# Reading an antibody interface with a viral CD59 homolog

Our target is the surface glycoprotein CD59 homolog of Saimiriine herpesvirus 2, and here is its sequence: LQCYNCSHSTMQCTTSTSCTSNLDSCLIAKAGSGVYYRCWKFDDCSFKRISNQLSETQLKYHCCKKNLCNVNKGIEN

We start from an antibody Fv, the paired heavy-chain and light-chain variable domains: VH: QVQLVQSGAEVKKPGASVKVSCKASGYTFTDHAMHWVRQAPGQGLEWMGRILPYDGVTKYAPRLQDRVTMTRDTSTSTVYMELSSLRSEDTAVYYCARKLYFGLYKMDYWGQGTTVTVSS VL: DVVMTQSPLSLPVTLGQPASISCKSSQSFVDKEALLFFNWFQQRPGQSPRRLIYEASERDSGVPDRFSGSGSGTDFTLKISRVEAEDVGVYYCMQALQFPFTFGQGTRLEIK

A model of the two together, with the target as the first chain:
């Protein structure tokens, strides 16, 4: 699985990576301070797990299972 | 077993800098934020900031933002906190802590503390 | 910054008796999701702090059931049903609702 993987940014991410086998999804998480793009475990796609790992208290996020699917386009929840 | 082991005590003069290390073991270093909290003698706890070891992204308390720098070395699973332009009020015990809020992982872990004394 | 105000600051208690510590926040924890960001910490003499209660009311691993947390909005309470000798120390509330994270001033619990 290929995901966008950028450090904390306010801009669209263009850097990608191959996820390790235990990371079966791509994450995009929008916080007040910027946007996170990472490989992610789908079972950890929840507010508590994402907020805990990113140390962000206000989030909108999305996880998806297709290559490079974590794009900054109308994030739900 | 999770451990956070900090560097030893430091004595500094005003205007100097100090760099405290926190070596993590027993877990995936890049999966958890690392926080720094300090405690002046006889005083309460003050949150200084945190670093995400995954990519080094930081957030600092506004009071300290212009004097504190946090870095990490993923090859040694170590976080560093550097405080510059030291003043006597920076005399404190400095703690690293893996997690401060909600119990997704049901235990928090704290380092043993590092005493920094700023003497005039 | 969110100000966390504890009372009392000094709490002498007879061994075996209940104890209660109040924490008031300058910002409201408006809903159930906000409560995720309220915690209590314990610091025994000469030790590092440890988390005692998370999510306002949930005990951390290894915390005896004599400890309980409650509250909502701006008002939170830590209770110890029967104080034991090992409970001596300083107790801090903490908010992680917004940056910077802030602690209460601490409540020193002592045995009379």

Residues are numbered sequentially along each chain shown, not by an antibody convention. Nothing here has been measured at the bench: the structures and all effects on binding are a model's predictions.

Let's look at the site. It includes a target helix carrying Phe47, Lys48, Arg49, Ser51, Asn52, Gln53 and Leu54, followed by a loop from Ser55 to Gln58. Nearby, the target presents Tyr36 and Arg38 on a strand, and another loop from Asn5 to His8. The antibody meets this surface mainly through its complementarity-determining loops, the CDRs. We compare each variant with the running best, which for now is the starting design.

## 1. Heavy-chain Leu104 to Thr

We begin with heavy-chain Leu104 to Thr, and the modelled interface deteriorates. This CDR-H3 leucine rests against Lys48, Arg49 and Asn52 on the target helix. The variant cannot be placed reliably, so we have no new contacts to inspect. Lysine and arginine have long hydrocarbon stems, though, and leucine probably covers them better than a short, polar threonine can. We keep the leucine.

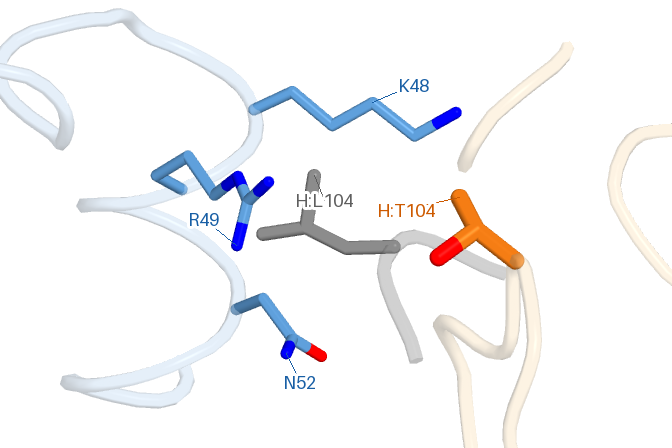
Heavy-chain Leu104 to Thr, with the old side chain in gray, the new one in orange, and target Lys48, Arg49 and Asn52 in blue. Only one of the repeated predictions is pictured each time, with dashes for its possible hydrogen bonds; the discussion ignores those that don't recur across predictions.

## 2. Heavy-chain Phe102 to Ser

With heavy-chain Phe102 to Ser, the modelled interface holds about steady. The ring, also in CDR-H3, lies against target Lys48, Ser51 and Asn52, whereas serine hydrogen-bonds to Asn52. Elsewhere, heavy-chain Tyr101 gains a hydrogen bond to the backbone of target Glu56, and light-chain Glu33 meets target Phe47. These gains may offset the lost packing, but the mutation is not carried forward.

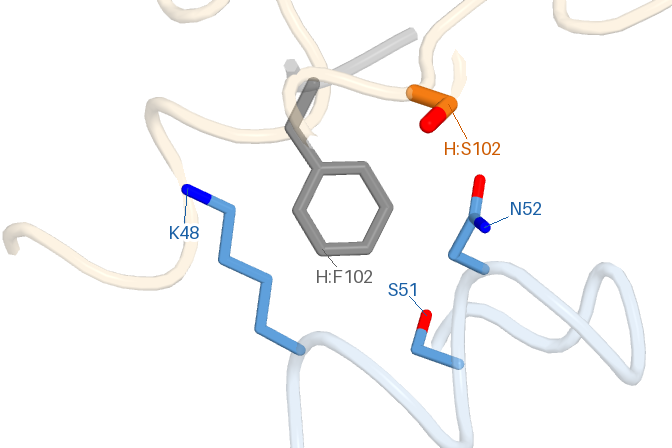
Heavy-chain Phe102 to Ser, beside target Lys48, Ser51 and Asn52.

## 3. Heavy-chain Asp55 to Thr

Now take heavy-chain Asp55 to Thr: the modelled interface deteriorates sharply. The aspartate, in CDR-H2, forms a salt bridge with target Arg38. There is no trustworthy structure for the variant, but neutral threonine cannot supply that charge pairing, which is the likely cost. The aspartate stays.

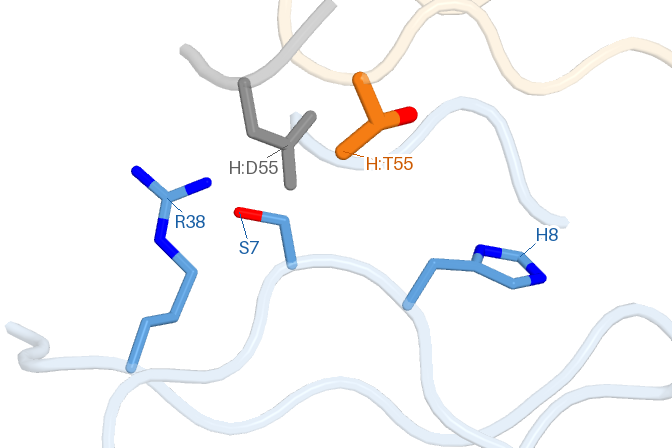
Heavy-chain Asp55 to Thr, with target Ser7, His8 and Arg38.

## 4. Light-chain Phe37 to His

The modelled interface deteriorates when we change light-chain Phe37 to His. From CDR-L1, the phenylalanine nestles against target Phe47 and Thr57. Histidine keeps a ring, but a smaller and more polar one, which may suit this patch poorly. That is an inference from chemistry, since the variant's placement is uncertain. The running best is unchanged.

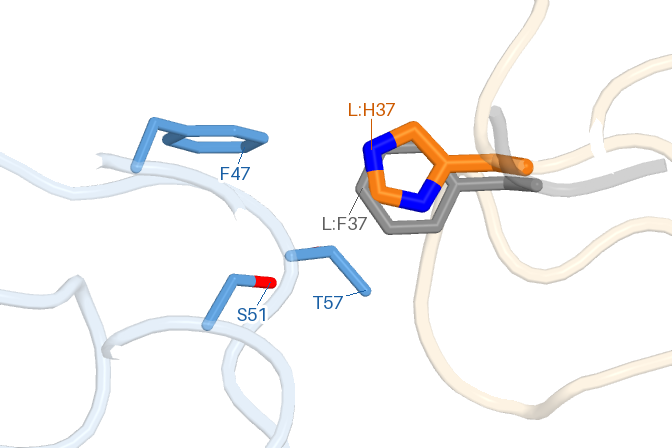
Light-chain Phe37 to His, near target Phe47, Ser51 and Thr57.

## 5. Light-chain Glu55 to Arg

Next comes light-chain Glu55 to Arg, and the modelled interface deteriorates by a wide margin. The glutamate, in CDR-L2, makes a salt bridge with target Lys48. No dependable arrangement emerges for the variant, but arginine would set one positive charge against another, so repulsion is a reasonable explanation. We leave this mutation behind.

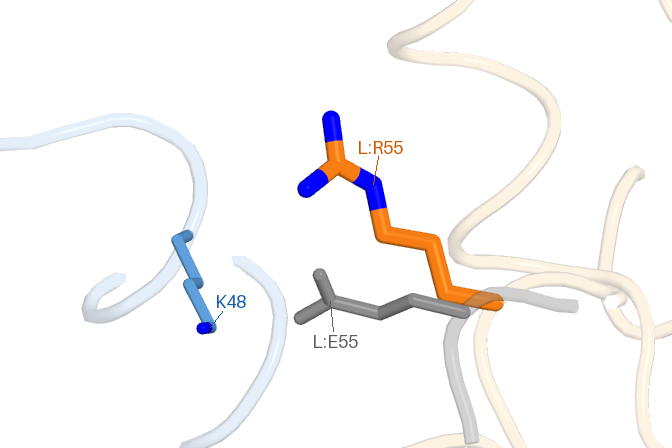
Light-chain Glu55 to Arg, with target Lys48.

## 6. Light-chain Phe37 to Ser

What about light-chain Phe37 to Ser? The modelled interface deteriorates. The ring that covers target Phe47 and Thr57 is gone, and the prediction is too unsure to show what replaces it. Taken together, histidine and serine suggest that this position prefers a large, nonpolar side chain. Phenylalanine remains.

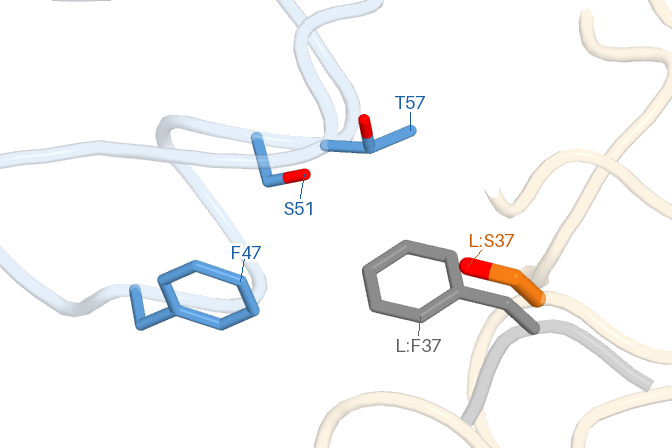
Light-chain Phe37 to Ser, alongside target Phe47, Ser51 and Thr57.

## 7. Heavy-chain Phe102 to Arg

Changing heavy-chain Phe102 to Arg makes the modelled interface deteriorate. Recall that the ring contacts target Lys48, Ser51 and Asn52; where arginine would settle is unresolved. Because serine is tolerated here, losing the ring is unlikely to be the whole story. More plausibly, a long, positive side chain is unwelcome near target Lys48 and Arg49. The starting design is still our running best.

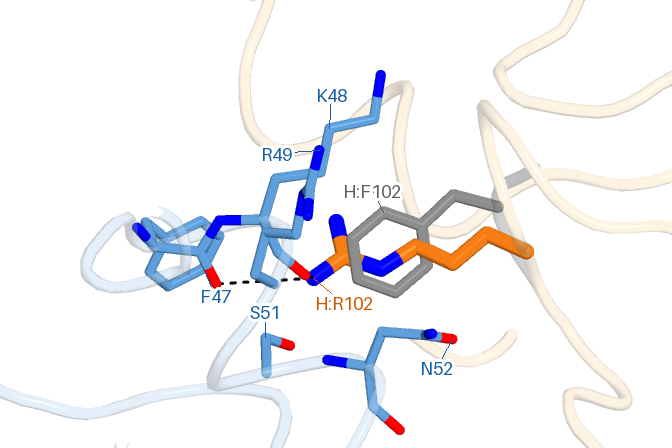
Heavy-chain Phe102 to Arg, with target Phe47, Lys48, Arg49, Ser51 and Asn52.

## 8. Heavy-chain Lys99 to Leu

Now take heavy-chain Lys99 to Leu: the modelled interface improves. This CDR-H3 lysine hydrogen-bonds to target Asn52, which leucine only grazes. Meanwhile, heavy-chain Tyr54 gains packing against target Asn5. Notice that a design can give up a hydrogen bond and still come out ahead. Perhaps it helps to remove a positive charge near a positively charged helix, though the contacts don't establish that. This variant becomes the running best.

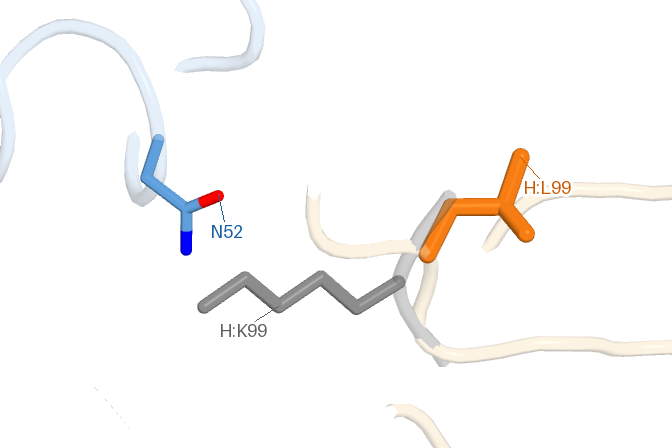
Heavy-chain Lys99 to Leu, next to target Asn52.

## 9. Heavy-chain Phe102 to Ser, with Leu99 present

On this new background, heavy-chain Phe102 to Ser leaves the modelled interface much as it is. Packing against target Lys48, Ser51 and Asn52 again gives way to a hydrogen bond with Asn52. Heavy-chain Arg50 gains a hydrogen bond to target Tyr36, while heavy-chain Tyr101 bonds to the backbone of target Glu56 and leans on target Thr57. It looks like another even trade, and we retain phenylalanine.

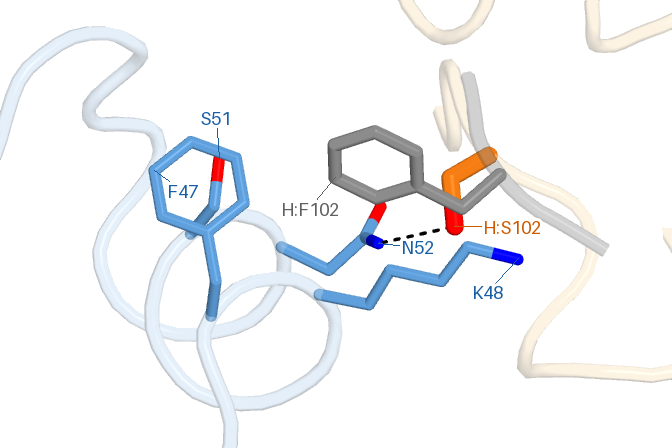
Heavy-chain Phe102 to Ser, among target Phe47, Lys48, Ser51 and Asn52.

## 10. Heavy-chain Lys59 to His

Heavy-chain Lys59 to His makes little difference to the modelled interface. In the running best, this CDR-H2 lysine forms a salt bridge with target Glu56; histidine finds no lasting partner. Heavy-chain Tyr54 also loses its hold on target Asn5, but heavy-chain His35 and Arg50 gain hydrogen bonds to target Ser55 and Tyr36, respectively. This salt bridge seems replaceable, although the lysine stays.

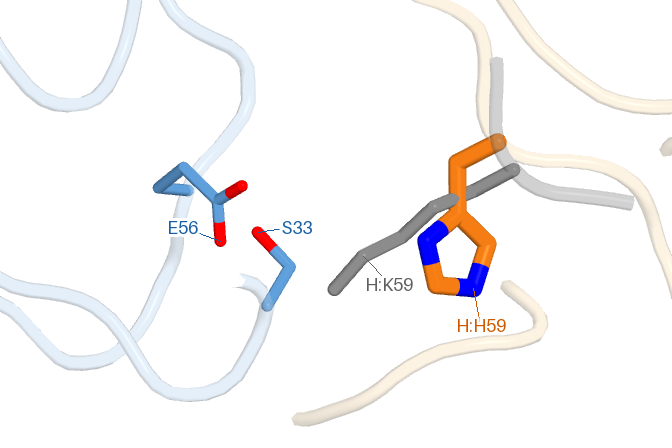
Heavy-chain Lys59 to His, with target Ser33 and Glu56.

## 11. Heavy-chain Leu100 to His

After heavy-chain Leu100 to His, the modelled interface is about the same. Leucine, in CDR-H3, only brushes target Asn52, while histidine makes fuller contact. Heavy-chain Tyr105 also meets that asparagine, and heavy-chain Arg50 and Tyr101 gain contacts with target Ser55. Against that, heavy-chain Leu52 and Tyr54 lose packing with target Tyr36 and Asn5, respectively. Gains and losses apparently cancel, and we keep leucine.

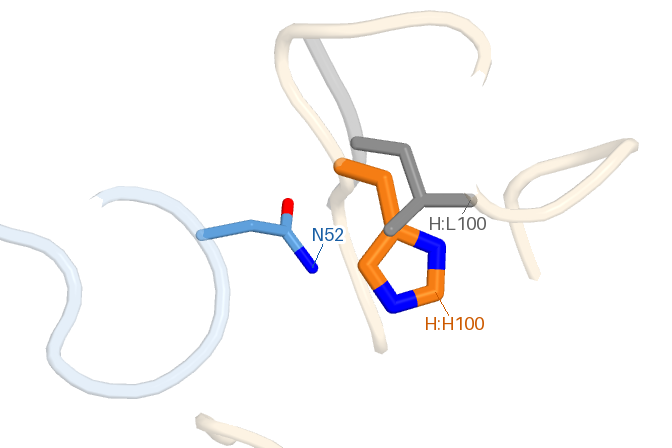
Heavy-chain Leu100 to His, beside target Asn52.

## 12. Heavy-chain Tyr54 to Ile

What about heavy-chain Tyr54 to Ile? The modelled interface stays roughly level. This CDR-H2 tyrosine hydrogen-bonds to target Asn5 and lies against both Asn5 and Arg38; isoleucine scarcely reaches Arg38. Compensation may come from heavy-chain His35 and Arg50, which gain hydrogen bonds to target Ser55 and Tyr36, and from heavy-chain Tyr101 settling against target Thr57. The mutation is not adopted.

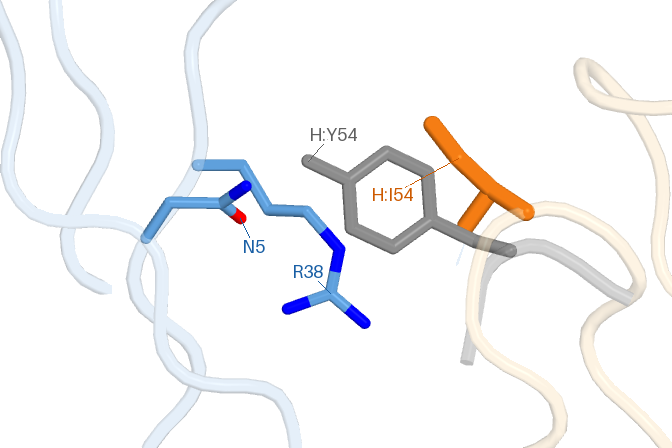
Heavy-chain Tyr54 to Ile, near target Asn5 and Arg38.

## 13. Light-chain Leu97 to Asn

With light-chain Leu97 to Asn, the modelled interface improves. This CDR-L3 residue hydrogen-bonds to target Thr57 through its own backbone, both before and after the mutation. The new contact lies elsewhere, between heavy-chain Tyr101 and target Ser55. A polar side chain may sit more comfortably beside this polar target loop, but the residue's own contacts don't explain the gain. We carry it forward with heavy-chain Leu99.

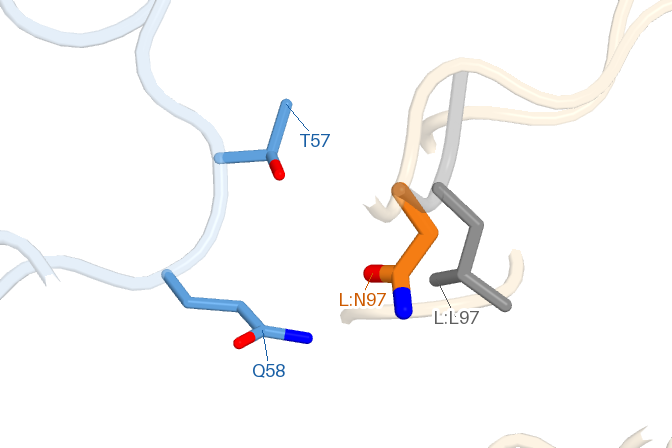
Light-chain Leu97 to Asn, with target Thr57 and Gln58.

## 14. Light-chain Phe101 to His

Next comes light-chain Phe101 to His, and the modelled interface improves. In the running best, this CDR-L3 phenylalanine just skims target Ser55; histidine touches target Thr57 equally lightly. Elsewhere, heavy-chain His35 gains a hydrogen bond to target Ser55, while target Asn52 gains one from the backbone of heavy-chain Phe102 and packing from heavy-chain Tyr105. The benefit therefore looks indirect, perhaps because a smaller ring lets the neighbouring loops settle. The histidine joins the running best.

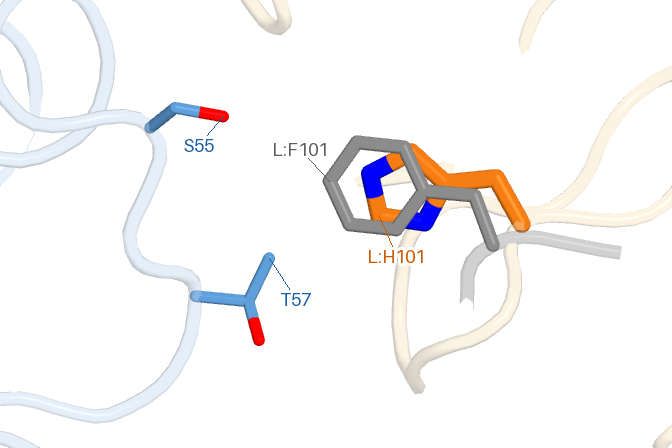
Light-chain Phe101 to His, alongside target Ser55 and Thr57.

## 15. Heavy-chain Leu52 to Ile

When we change heavy-chain Leu52 to Ile, the modelled interface deteriorates. Either side chain sits against target Tyr36 and Leu54 from CDR-H2. Heavy-chain Phe102 and light-chain Leu36 even gain packing on the target helix. However, heavy-chain His35, Tyr54 and the Phe102 backbone lose their hydrogen bonds to target Ser55, Asn5 and Asn52, respectively. Isoleucine branches closer to the backbone, which might shift the fit enough to disturb them. We stay with leucine.

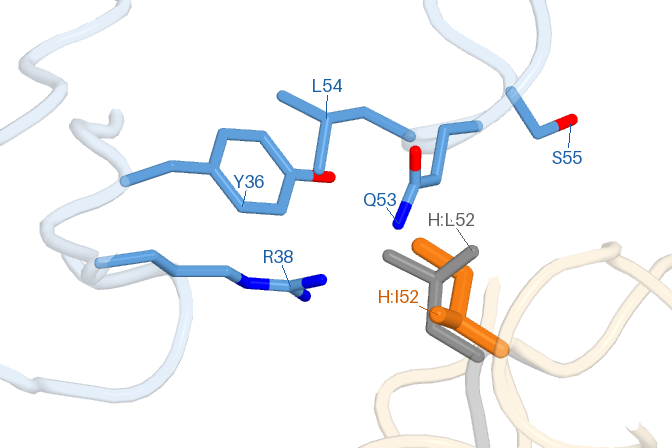
Heavy-chain Leu52 to Ile, with target Tyr36, Arg38, Gln53, Leu54 and Ser55.

## 16. Light-chain Glu55 to Gln

Light-chain Glu55 to Gln leaves the modelled interface about as good as before. The salt bridge with target Lys48 becomes a hydrogen bond. Heavy-chain Tyr101 gains contact with target Asn52 as heavy-chain Phe102 loses it, and heavy-chain His35 loses its bond to target Ser55. Compare this with arginine, tried on the starting design: a neutral polar partner seems sufficient, whereas reversing the charge is costly. Glutamate remains in the running best.

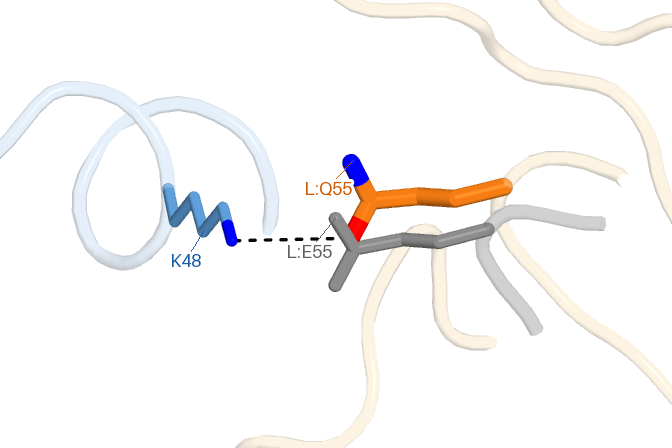
Light-chain Glu55 to Gln, beside target Lys48.

## 17. Heavy-chain Lys106 to Gly

For heavy-chain Lys106 to Gly, the modelled interface shows no clear change. Neither residue makes a persistent target contact from this CDR-H3 position. Heavy-chain His35 loses its hydrogen bond to target Ser55, and heavy-chain Phe102 lets go of target Asn52, which cautions us against treating those contacts as essential. We keep the lysine.

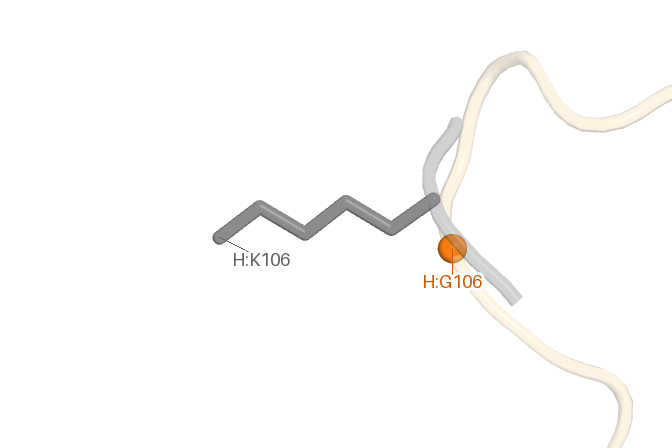
Heavy-chain Lys106 to Gly, with no target residue close enough to be drawn.

## What this target asks of a binder

The overall best design carries heavy-chain Lys99 to Leu, light-chain Leu97 to Asn and light-chain Phe101 to His. Its modelled interface improves greatly on the start, although confidence in that predicted interface is only moderate.

Here is its sequence: VH: QVQLVQSGAEVKKPGASVKVSCKASGYTFTDHAMHWVRQAPGQGLEWMGRILPYDGVTKYAPRLQDRVTMTRDTSTSTVYMELSSLRSEDTAVYYCARLLYFGLYKMDYWGQGTTVTVSS VL: DVVMTQSPLSLPVTLGQPASISCKSSQSFVDKEALLFFNWFQQRPGQSPRRLIYEASERDSGVPDRFSGSGSGTDFTLKISRVEAEDVGVYYCMQANQFPHTFGQGTRLEIK

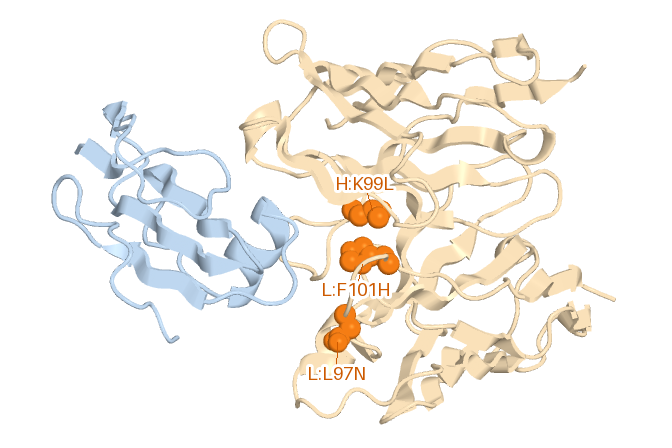
The whole final complex, with the target in pale blue, the binder in pale orange and the side chains that differ from the start as orange spheres.

So what do the predictions favor? First, they favor suitable partners for the target's positive charges: an aspartate at heavy-chain position 55 for target Arg38, and glutamate or neutral glutamine at light-chain position 55 for target Lys48.

Second, they favor well-shaped nonpolar side chains: light-chain Phe37 against target Phe47 and Thr57, heavy-chain Leu104 along target Lys48 and Arg49, and heavy-chain Leu52 against target Tyr36 and Leu54. Heavy-chain Arg50, Tyr101 and Tyr105 also engage the target helix or its adjoining loop, though no variant tests them. Heavy-chain positions 54, 59, 100, 102 and 106 each tolerate a substitution.

Third, they favor leucine at heavy-chain position 99, and polar asparagine and histidine at light-chain positions 97 and 101. These side chains hardly meet the target, so it is worth looking beyond the closest contacts.

Finally, the predictions argue against arginine facing target Lys48, against removing the acidic partner of target Arg38, and against smaller polar residues at light-chain position 37 or heavy-chain position 104. At heavy-chain position 52, they disfavor even the modest step from leucine to isoleucine.